Mutating a minibinder against a bacterial HEPN AbiU2-like domain-containing protein

Target sequence: MFTVDSNFIGEFKTGDNINYNLKVLSVLYQSQCDAPSEDAPLFCKPIIISLTSVVEALLHDLFYRINNFTSEGVENIADEVLEAVREKTLDQFATYIDGAKKHKLLGEDDDLYDELHALRQVRNRIHIQNAKQILDRDEVRVFTPACQESAELALEQVIKHVSSSYMRSDFTQGYVDDFQLPWEERLTDEM

Starting binder sequence: SSYEDHKETAENLKKLVKKMSLEDLEEILDVIYDQEKLLELLKKYSKKYGQEEEYEKIKKFFEKYGNEGIALSEAAVIKEIKRRRQ

This is the structural model for those sequences.
Amino acid sequence: MFTVDSNFIGEFKTGDNINYNLKVLSVLYQSQCDAPSEDAPLFCKPIIISLTSVVEALLHDLFYRINNFTSEGVENIADEVLEAVREKTLDQFATYIDGAKKHKLLGEDDDLYDELHALRQVRNRIHIQNAKQILDRDEVRVFTPACQESAELALEQVIKHVSSSYMRSDFTQGYVDDFQLPWEERLTDEM
Amino acid sequence: SSYEDHKETAENLKKLVKKMSLEDLEEILDVIYDQEKLLELLKKYSKKYGQEEEYEKIKKFFEKYGNEGIALSEAAVIKEIKRRRQ
């Protein structure tokens, strides 16, 4: 379990709901740990869907700030990026990822943006009847421990980037509780 | 500057919410995303506690910064509720 500072959230209810979903994830991880080894993989689907939905909420909040704030809430975002984003309707997970990639809002590593799109497609399997997916038709081969690890890393990359790069002013500090992520931290600053 | 405007408004909102009852703070939260109703309540309570000059500055902040006024108001109310419940 590791903590990430919440001092980047623009909308309280979004931040509060992220914390609620991280608590749901904590319960799911405990249940996965306690399950017999043959049942533990069954938790991968709800865990991956929840992790990916938290990623979507983080990106939604970033674009909410860009579209609705004129100064304090967007101080760390270049004016030309603000203007370009505000000219478009970015209101879906796919368009959040594409907008973030175009403007390098989550950094310059194209592999991250590709992984976010892959996870978005995996999350869309919540619609069990979806036969036109480019993913394996067998959900057991989609919702795997490896996919869960990829979702954990993707969420860690996104939340740490927005927390470090898009901090708000100190007078908003603490109105959203800091985020408790219920898995083993992979991205540590060792240098 | 924008930073100084935000700091002043956060301080004025903090001064107001410290005087308000928990019931009144919850009333603010019920309308927090409706700027017109929020400003009506902020005006009402500012008048009640003799903070009308501070209210006029808060109102001017909302005129200049829009939704950022909502964000500062929500932060002020929630921080005060948390402080009382410690």
């Amino acid at each position: 379990m590791f903590t990430v500072d919440s001092n980047f959230i623009g909308e309280f209810k979004t931040g509060d709901n992220i914390n609620y979903n991280l608590k749901v994830l904590s319960v799911l991880y405990q249940s996965q740990c306690d399950a017999p080894s043959e049942d533990a993989p069954l938790f991968c689907k709800p865990i991956i869907i929840s992790l990916t939905s938290v990623v979507e909420a983080l990106l939604h909040d970033l674009f909410y700030r860009i579209n609705n704030f004129t100064s304090e809430g967007v101080e760390n975002i270049a004016d030309e990026v603000l203007e370009a984003v505000r000219e478009k309707t970015l209101d879906q997970f796919a368009t959040y990822i594409d907008g973030a990639k175009k403007h390098k809002l989550l950094g310059e590593d194209d592999d991250l943006y590709d992984e976010l799109h892959a996870l978005r497609q995996v999350r869309n399997r919540i619609h069990i009847q979806n036969a036109k997916q480019i993913l394996d038709r067998d959900e057991v081969r989609v919702f795997t421990p490896a996919c869960q690890e990829s979702a954990e890393l993707a969420l860690e990359q996104v939340i740490k980037h927005v927390s470090s790069s898009y901090m708000r002013s100190d007078f908003t500090q603490g109105y959203v509780d800091d985020f408790q992520l219920p898995w083993e931290e992979r991205l540590t600053d060792e240098m | 500057s924008s930073y100084e405007d935000h700091k002043e408004t956060a301080e004025n909102l903090k001064k107001l919410v410290k005087k308000m009852s928990l019931e009144d703070l919850e009333e603010i939260l019920d309308v927090i995303y409706d700027q017109e109703k929020l400003l009506e309540l902020l005006k009402k309570y500012s008048k009640k506690y003799g903070q009308e000059e501070e209210y006029e500055k808060i109102k001017k902040f909302f005129e200049k910064y829009g939704n950022e006024g909502i964000a500062l108001s929500e932060a002020a109310v929630i921080k005060e509720i948390k402080r009382r419940r410690q």

All structures here are predicted, and each verdict on binding comes from scoring the modelled interface rather than from a measurement.

1. What does the mutation A75W do to the starting binder? It is predicted to impair binding. A75, in the binder's helix 5, rests against target Y175, and with tryptophan there the binder cannot be placed reliably on the target. A likely reason is that the indole ring needs more room than this close contact offers. The starting design remains the running best.

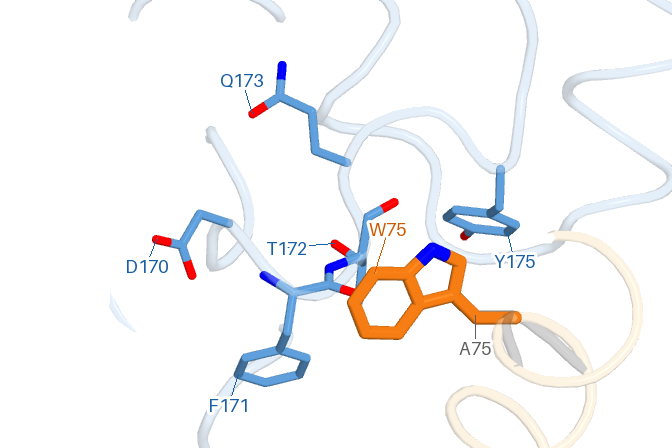
A75W laid onto the earlier design's pose, with the old side chain gray, the new one orange, and target residues including F171, T172 and Y175 blue. Here and below, any dashes link polar atoms that lie close in one sampled model; the text goes by what most predictions agree on, which may be fewer bonds.

2. How does E53K, in binder helix 4, fare? Predicted affinity rises. Neither glutamate nor lysine keeps in contact with the target here, and the one change elsewhere is that binder E68 stops packing against target T70. The contacts do not explain the gain. E53K is carried forward in the new running best.

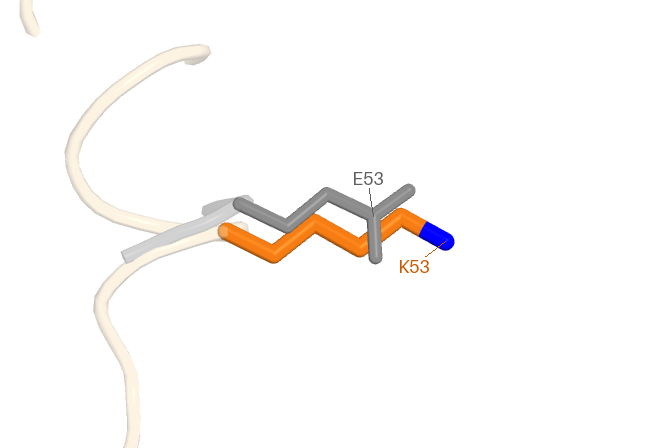
E53K on the binder, with no target residue near enough to be drawn.

3. What follows from K7R in binder helix 1? The mutant is expected to be a weaker binder than the running best. K7 only grazes target F171, and the arginine version has no dependable bound arrangement. The positive charge is preserved, so the broader guanidinium group may be responsible, although so faint a contact explains little. K7 stays.

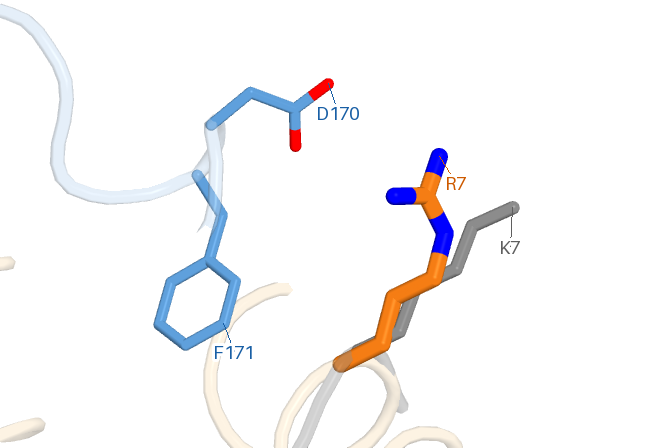
K7R beside target D170 and F171.

4. What happens with E68W in binder helix 5? It is inferior by the score and is set aside. E68 lies against target F69 and hydrogen-bonds to the backbone of target T70 and S71, as well as to the S71 side chain. With tryptophan, the modelled complex becomes uncertain. A carboxylate accepts hydrogen bonds from backbone amides and hydroxyls, a role that the bulky indole presumably cannot fill.

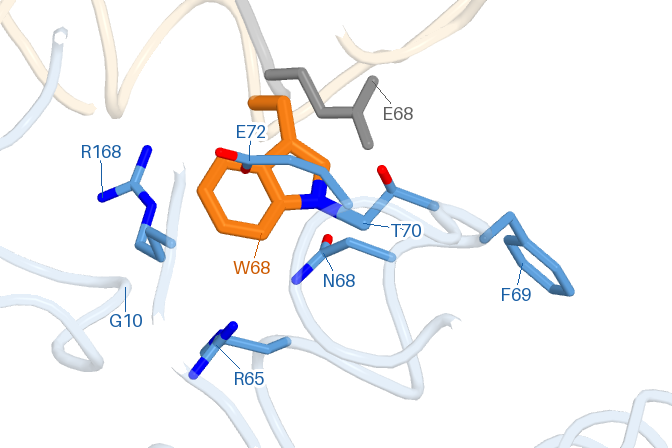
E68W among target residues including N68, F69, T70 and E72.

5. How does Q35R, in binder helix 3, compare with the running best? It is expected to reduce affinity. Q35 has no lasting contact with the target, yet the arginine mutant cannot be positioned with confidence. The contacts offer no reason for this, and the running best is unchanged.

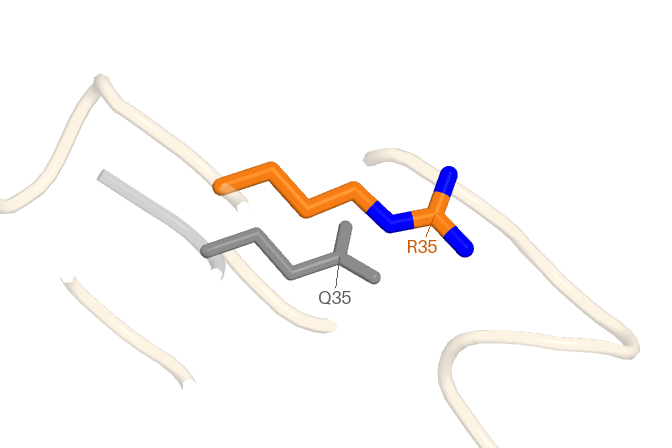
Q35R on the binder, with no target residue within drawing distance.

6. What is the effect of E68H in binder helix 5? Predicted affinity falls sharply. Glutamate hydrogen-bonds to the target loop at T70 and S71, whereas histidine yields no trustworthy complex. Histidine is polar, but its rigid, mostly neutral ring is probably a poor substitute for a charged group with two accepting oxygens. The mutation is dropped.

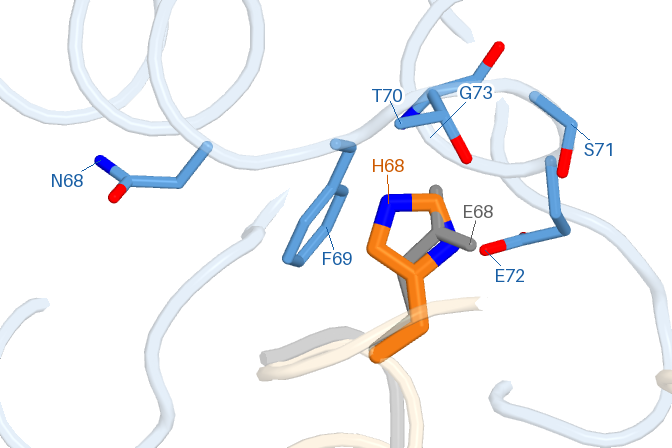
E68H laid onto the earlier design's pose, near target F69, T70, S71 and E72.

7. What if S2T in binder helix 1 is combined with E68Q in helix 5? The pair is predicted to impair binding severely and is not kept. Binder S2 and E68 both hydrogen-bond to target S71 beforehand, and the mutant's placement is unresolved. Glutamine has the length of glutamate without its charge, which suggests that the charge matters, but the extra methyl group at position 2 could also contribute.

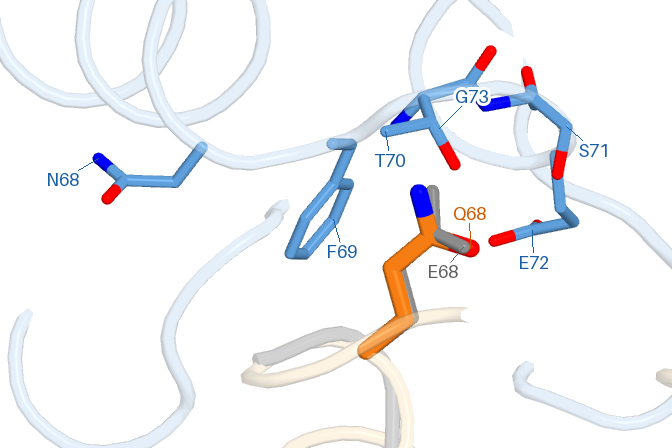
E68Q superimposed on the earlier design's pose, with target residues N68 through G73.

8. How do A71G and K82M, both in binder helix 5, perform together? This mutant is far inferior by the score. In the running best, A71 touches target F69, while K82 hydrogen-bonds to the backbone of target G174 and forms a salt bridge with target D177. No convincing complex emerges for the mutant. Glycine removes a packing methyl and can loosen a helix, and methionine cannot form the salt bridge, so either or both may be to blame. Neither is retained.

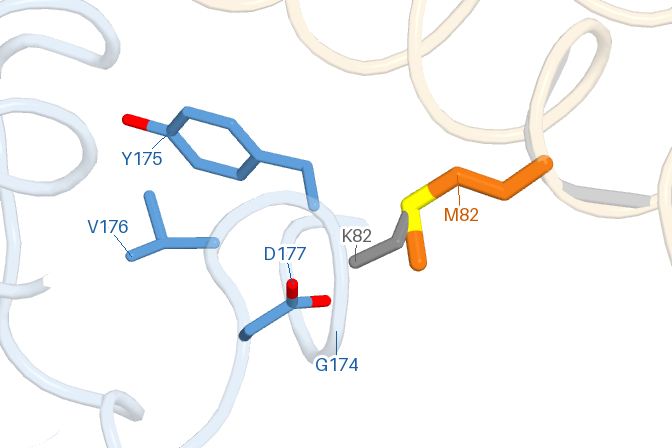
K82M laid onto the earlier design's pose, beside target G174, Y175, V176 and D177.

9. What does E68D do in binder helix 5? It is expected to enhance affinity greatly. Aspartate keeps the hydrogen bonds to target T70 and S71, adds one to the backbone of target E72, and sits against T70 and E72 instead of F69. Elsewhere, binder K7 settles against target F171, the backbone of binder Y65 hydrogen-bonds to target T70, and binder E74 bonds to the backbone of target F12. Binder H6, N67 and L72 lose contacts with target E72, N68 and F171, respectively. Given the results with tryptophan, histidine and glutamine, the loop appears to favor a carboxylate, ideally on a short side chain. E68D joins E53K in the running best.

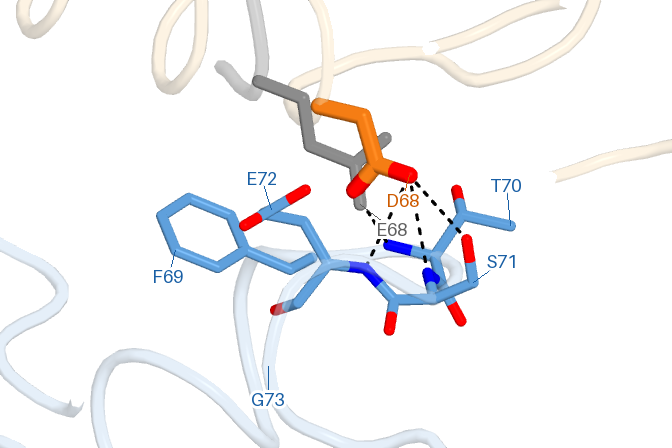
E68D with target F69, T70, S71, E72 and G73.

10. What comes of pairing H6E in binder helix 1 with K37E in helix 3? Predicted affinity falls. H6 hydrogen-bonds to target S71 and leans on target F171, and glutamate keeps only the F171 contact. Position 37 has no persistent target contact in either form. The missing hydrogen bond is a plausible cause, but its effect cannot be separated from the charge reversal at 37. Both mutations are discarded.

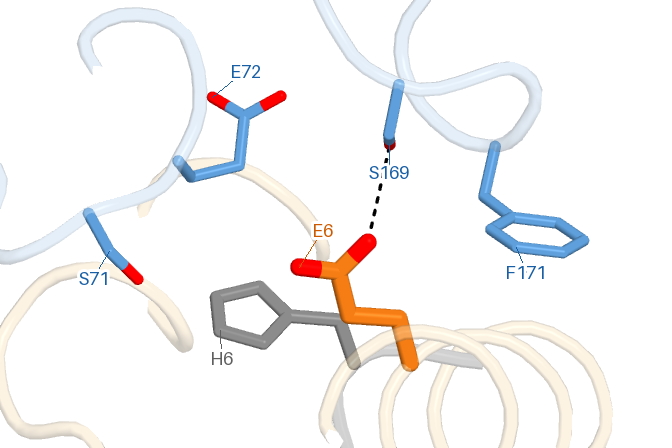
H6E near target S71, E72, S169 and F171.

11. How does the binder respond to N67D with D68N in helix 5? The mutant is expected to be a much weaker binder. Binder N67 merely brushes target N68 and F69, whereas binder D68 hydrogen-bonds along the target backbone from T70 to E72. After the swap, the binding mode is uncertain. Net charge is unchanged, which suggests that the location of the carboxylate matters, though harm from D67 itself cannot be excluded. The running best stands.

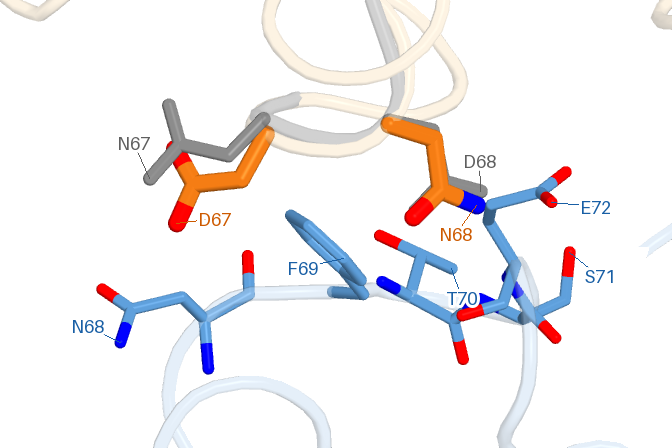
D68N and N67D laid onto the earlier design's pose, with target residues N68 through E72.

12. What is the result of E74F in binder helix 5? It is expected to reduce affinity substantially. E74 contacts target F12 and Y175 and hydrogen-bonds to the F12 backbone. Phenylalanine retains only the packing with F12, although binder H6 regains contact with target E72. Even beside aromatic residues, a ring apparently cannot compensate for the lost hydrogen bond and Y175 contact. E74 is kept.

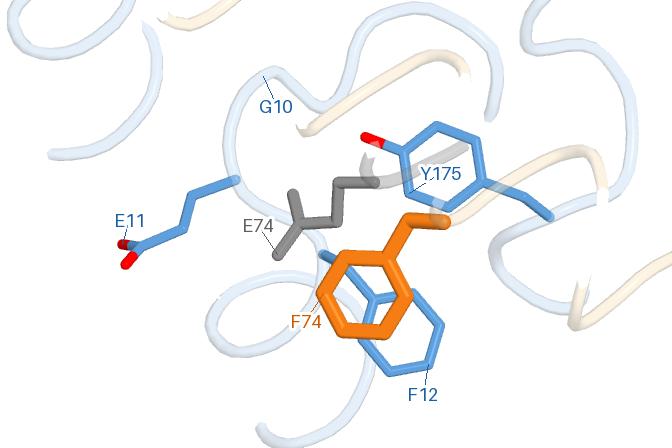
E74F alongside target G10, E11, F12 and Y175.

13. What happens when Y33R, in a binder loop, accompanies Q35R in helix 3? The pair is predicted to improve binding by a wide margin. Like the tyrosine, R33 lies against target E11, and it adds a hydrogen bond to target Y64. Position 35 still makes no consistent contact, while binder H6 and A71 both gain packing with target E72. A long, positive hydrogen-bond donor plausibly suits the area around the acidic E11. However, Y33R is not tested alone, and Q35R alone is inferior on an earlier design, so the gain belongs to the pair. Both enter the running best.

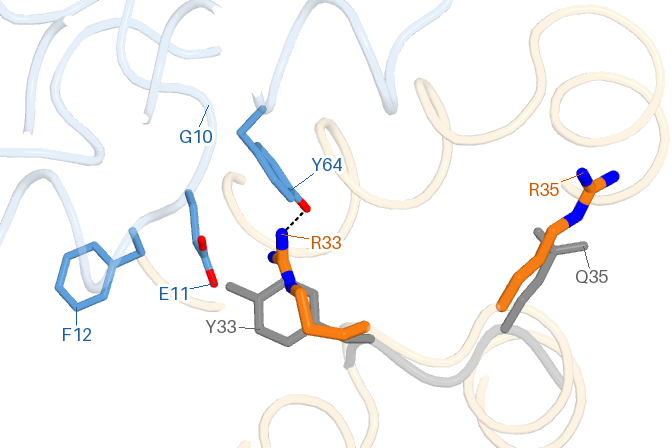
Y33R and Q35R, with target G10, E11, F12 and Y64.

14. How does A75L, in binder helix 5, turn out? It is inferior by the score. Leucine touches target T172 and Y175, as alanine now does, but the surrounding contacts shift. Binder Y3 meets target D170, and binder E74 trades its hydrogen bond to the target F12 backbone for one to Y175. The backbone of binder A71 loses a bond to target R168, and binder K79 no longer rests on Y175. As with tryptophan, extra bulk here seems to disturb a close fit. A75 remains.

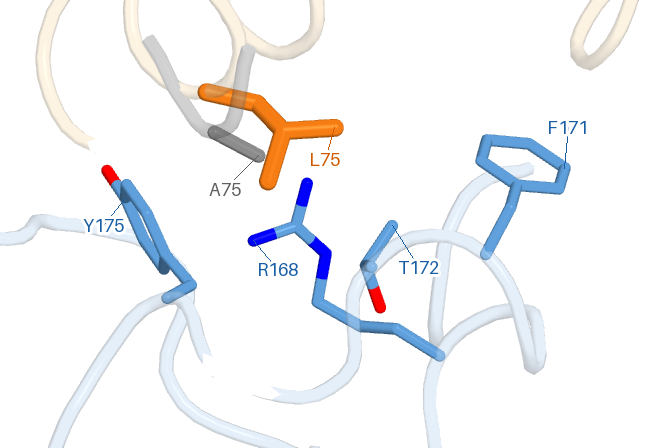
A75L among target R168, F171, T172 and Y175.

15. What does I78F do in binder helix 5? Predicted affinity falls steeply. Both side chains lie against target F12 and Y175, and the only contact lost is between binder A71 and target E72. The flat ring may fit less well than the branched isoleucine, but the contacts do not account for so large a drop. I78 is retained.

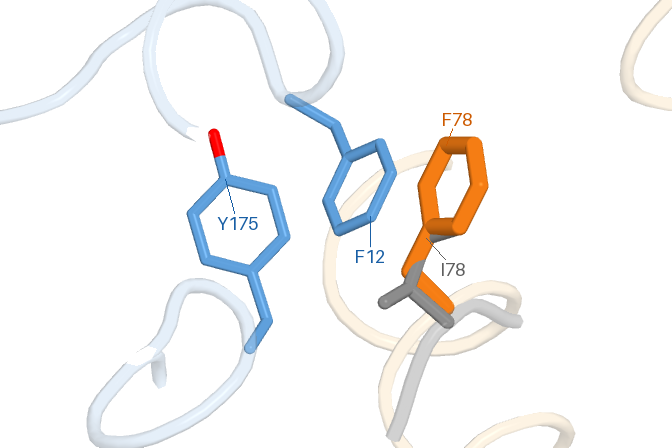
I78F next to target F12 and Y175.

The best design overall is mutant 13, which carries Y33R, Q35R, E53K and E68D. Its interface is modelled with confidence, and it is expected to be a much stronger binder than the starting design.

Final binder sequence: SSYEDHKETAENLKKLVKKMSLEDLEEILDVIRDREKLLELLKKYSKKYGQEKEYEKIKKFFEKYGNDGIALSEAAVIKEIKRRRQ

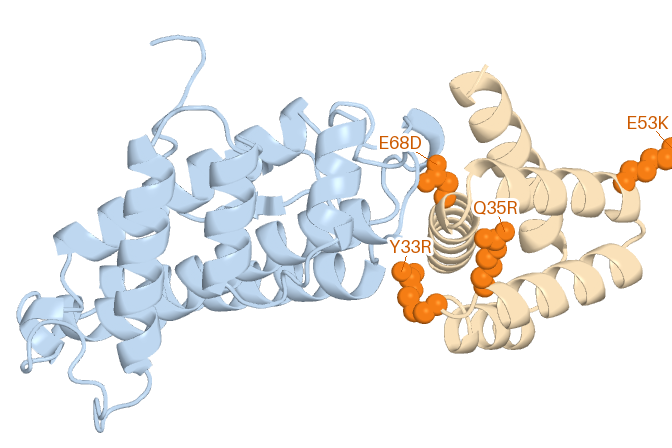
The whole final complex, with the target pale blue, the binder pale orange, and side chains that differ from the start as orange spheres.

For this target, the predictions favor an interface carried mainly by binder helix 5. The clearest preference is for aspartate at binder position 68, where a short carboxylate can hydrogen-bond to the target loop from T70 to E72. Along the same helix they favor glutamate at 74 to reach the target F12 backbone, a small alanine at 75 against target T172 and Y175, and isoleucine at 78 against target F12 and Y175. The best model also keeps binder A71 against target F69, K79 bonded to the backbone of target F171 and Q173, and K82 paired with target D177, though none of these is tested alone.

Binder helix 1 adds support by gathering Y3, H6, K7 and A10 around target F171, with H6 also hydrogen-bonding to target S71. Arginine at binder position 33, near target E11 and Y64, is favored together with R35, and binder K53 is favored for reasons the contacts do not reveal. The predictions argue against removing or moving the carboxylate at binder position 68, enlarging A75, placing phenylalanine at 74 or 78, or exchanging K7 for arginine. They also disfavor the pairs H6E with K37E and A71G with K82M. Although the target site is rich in aromatic residues, every aromatic side chain introduced into the binder lowers predicted affinity.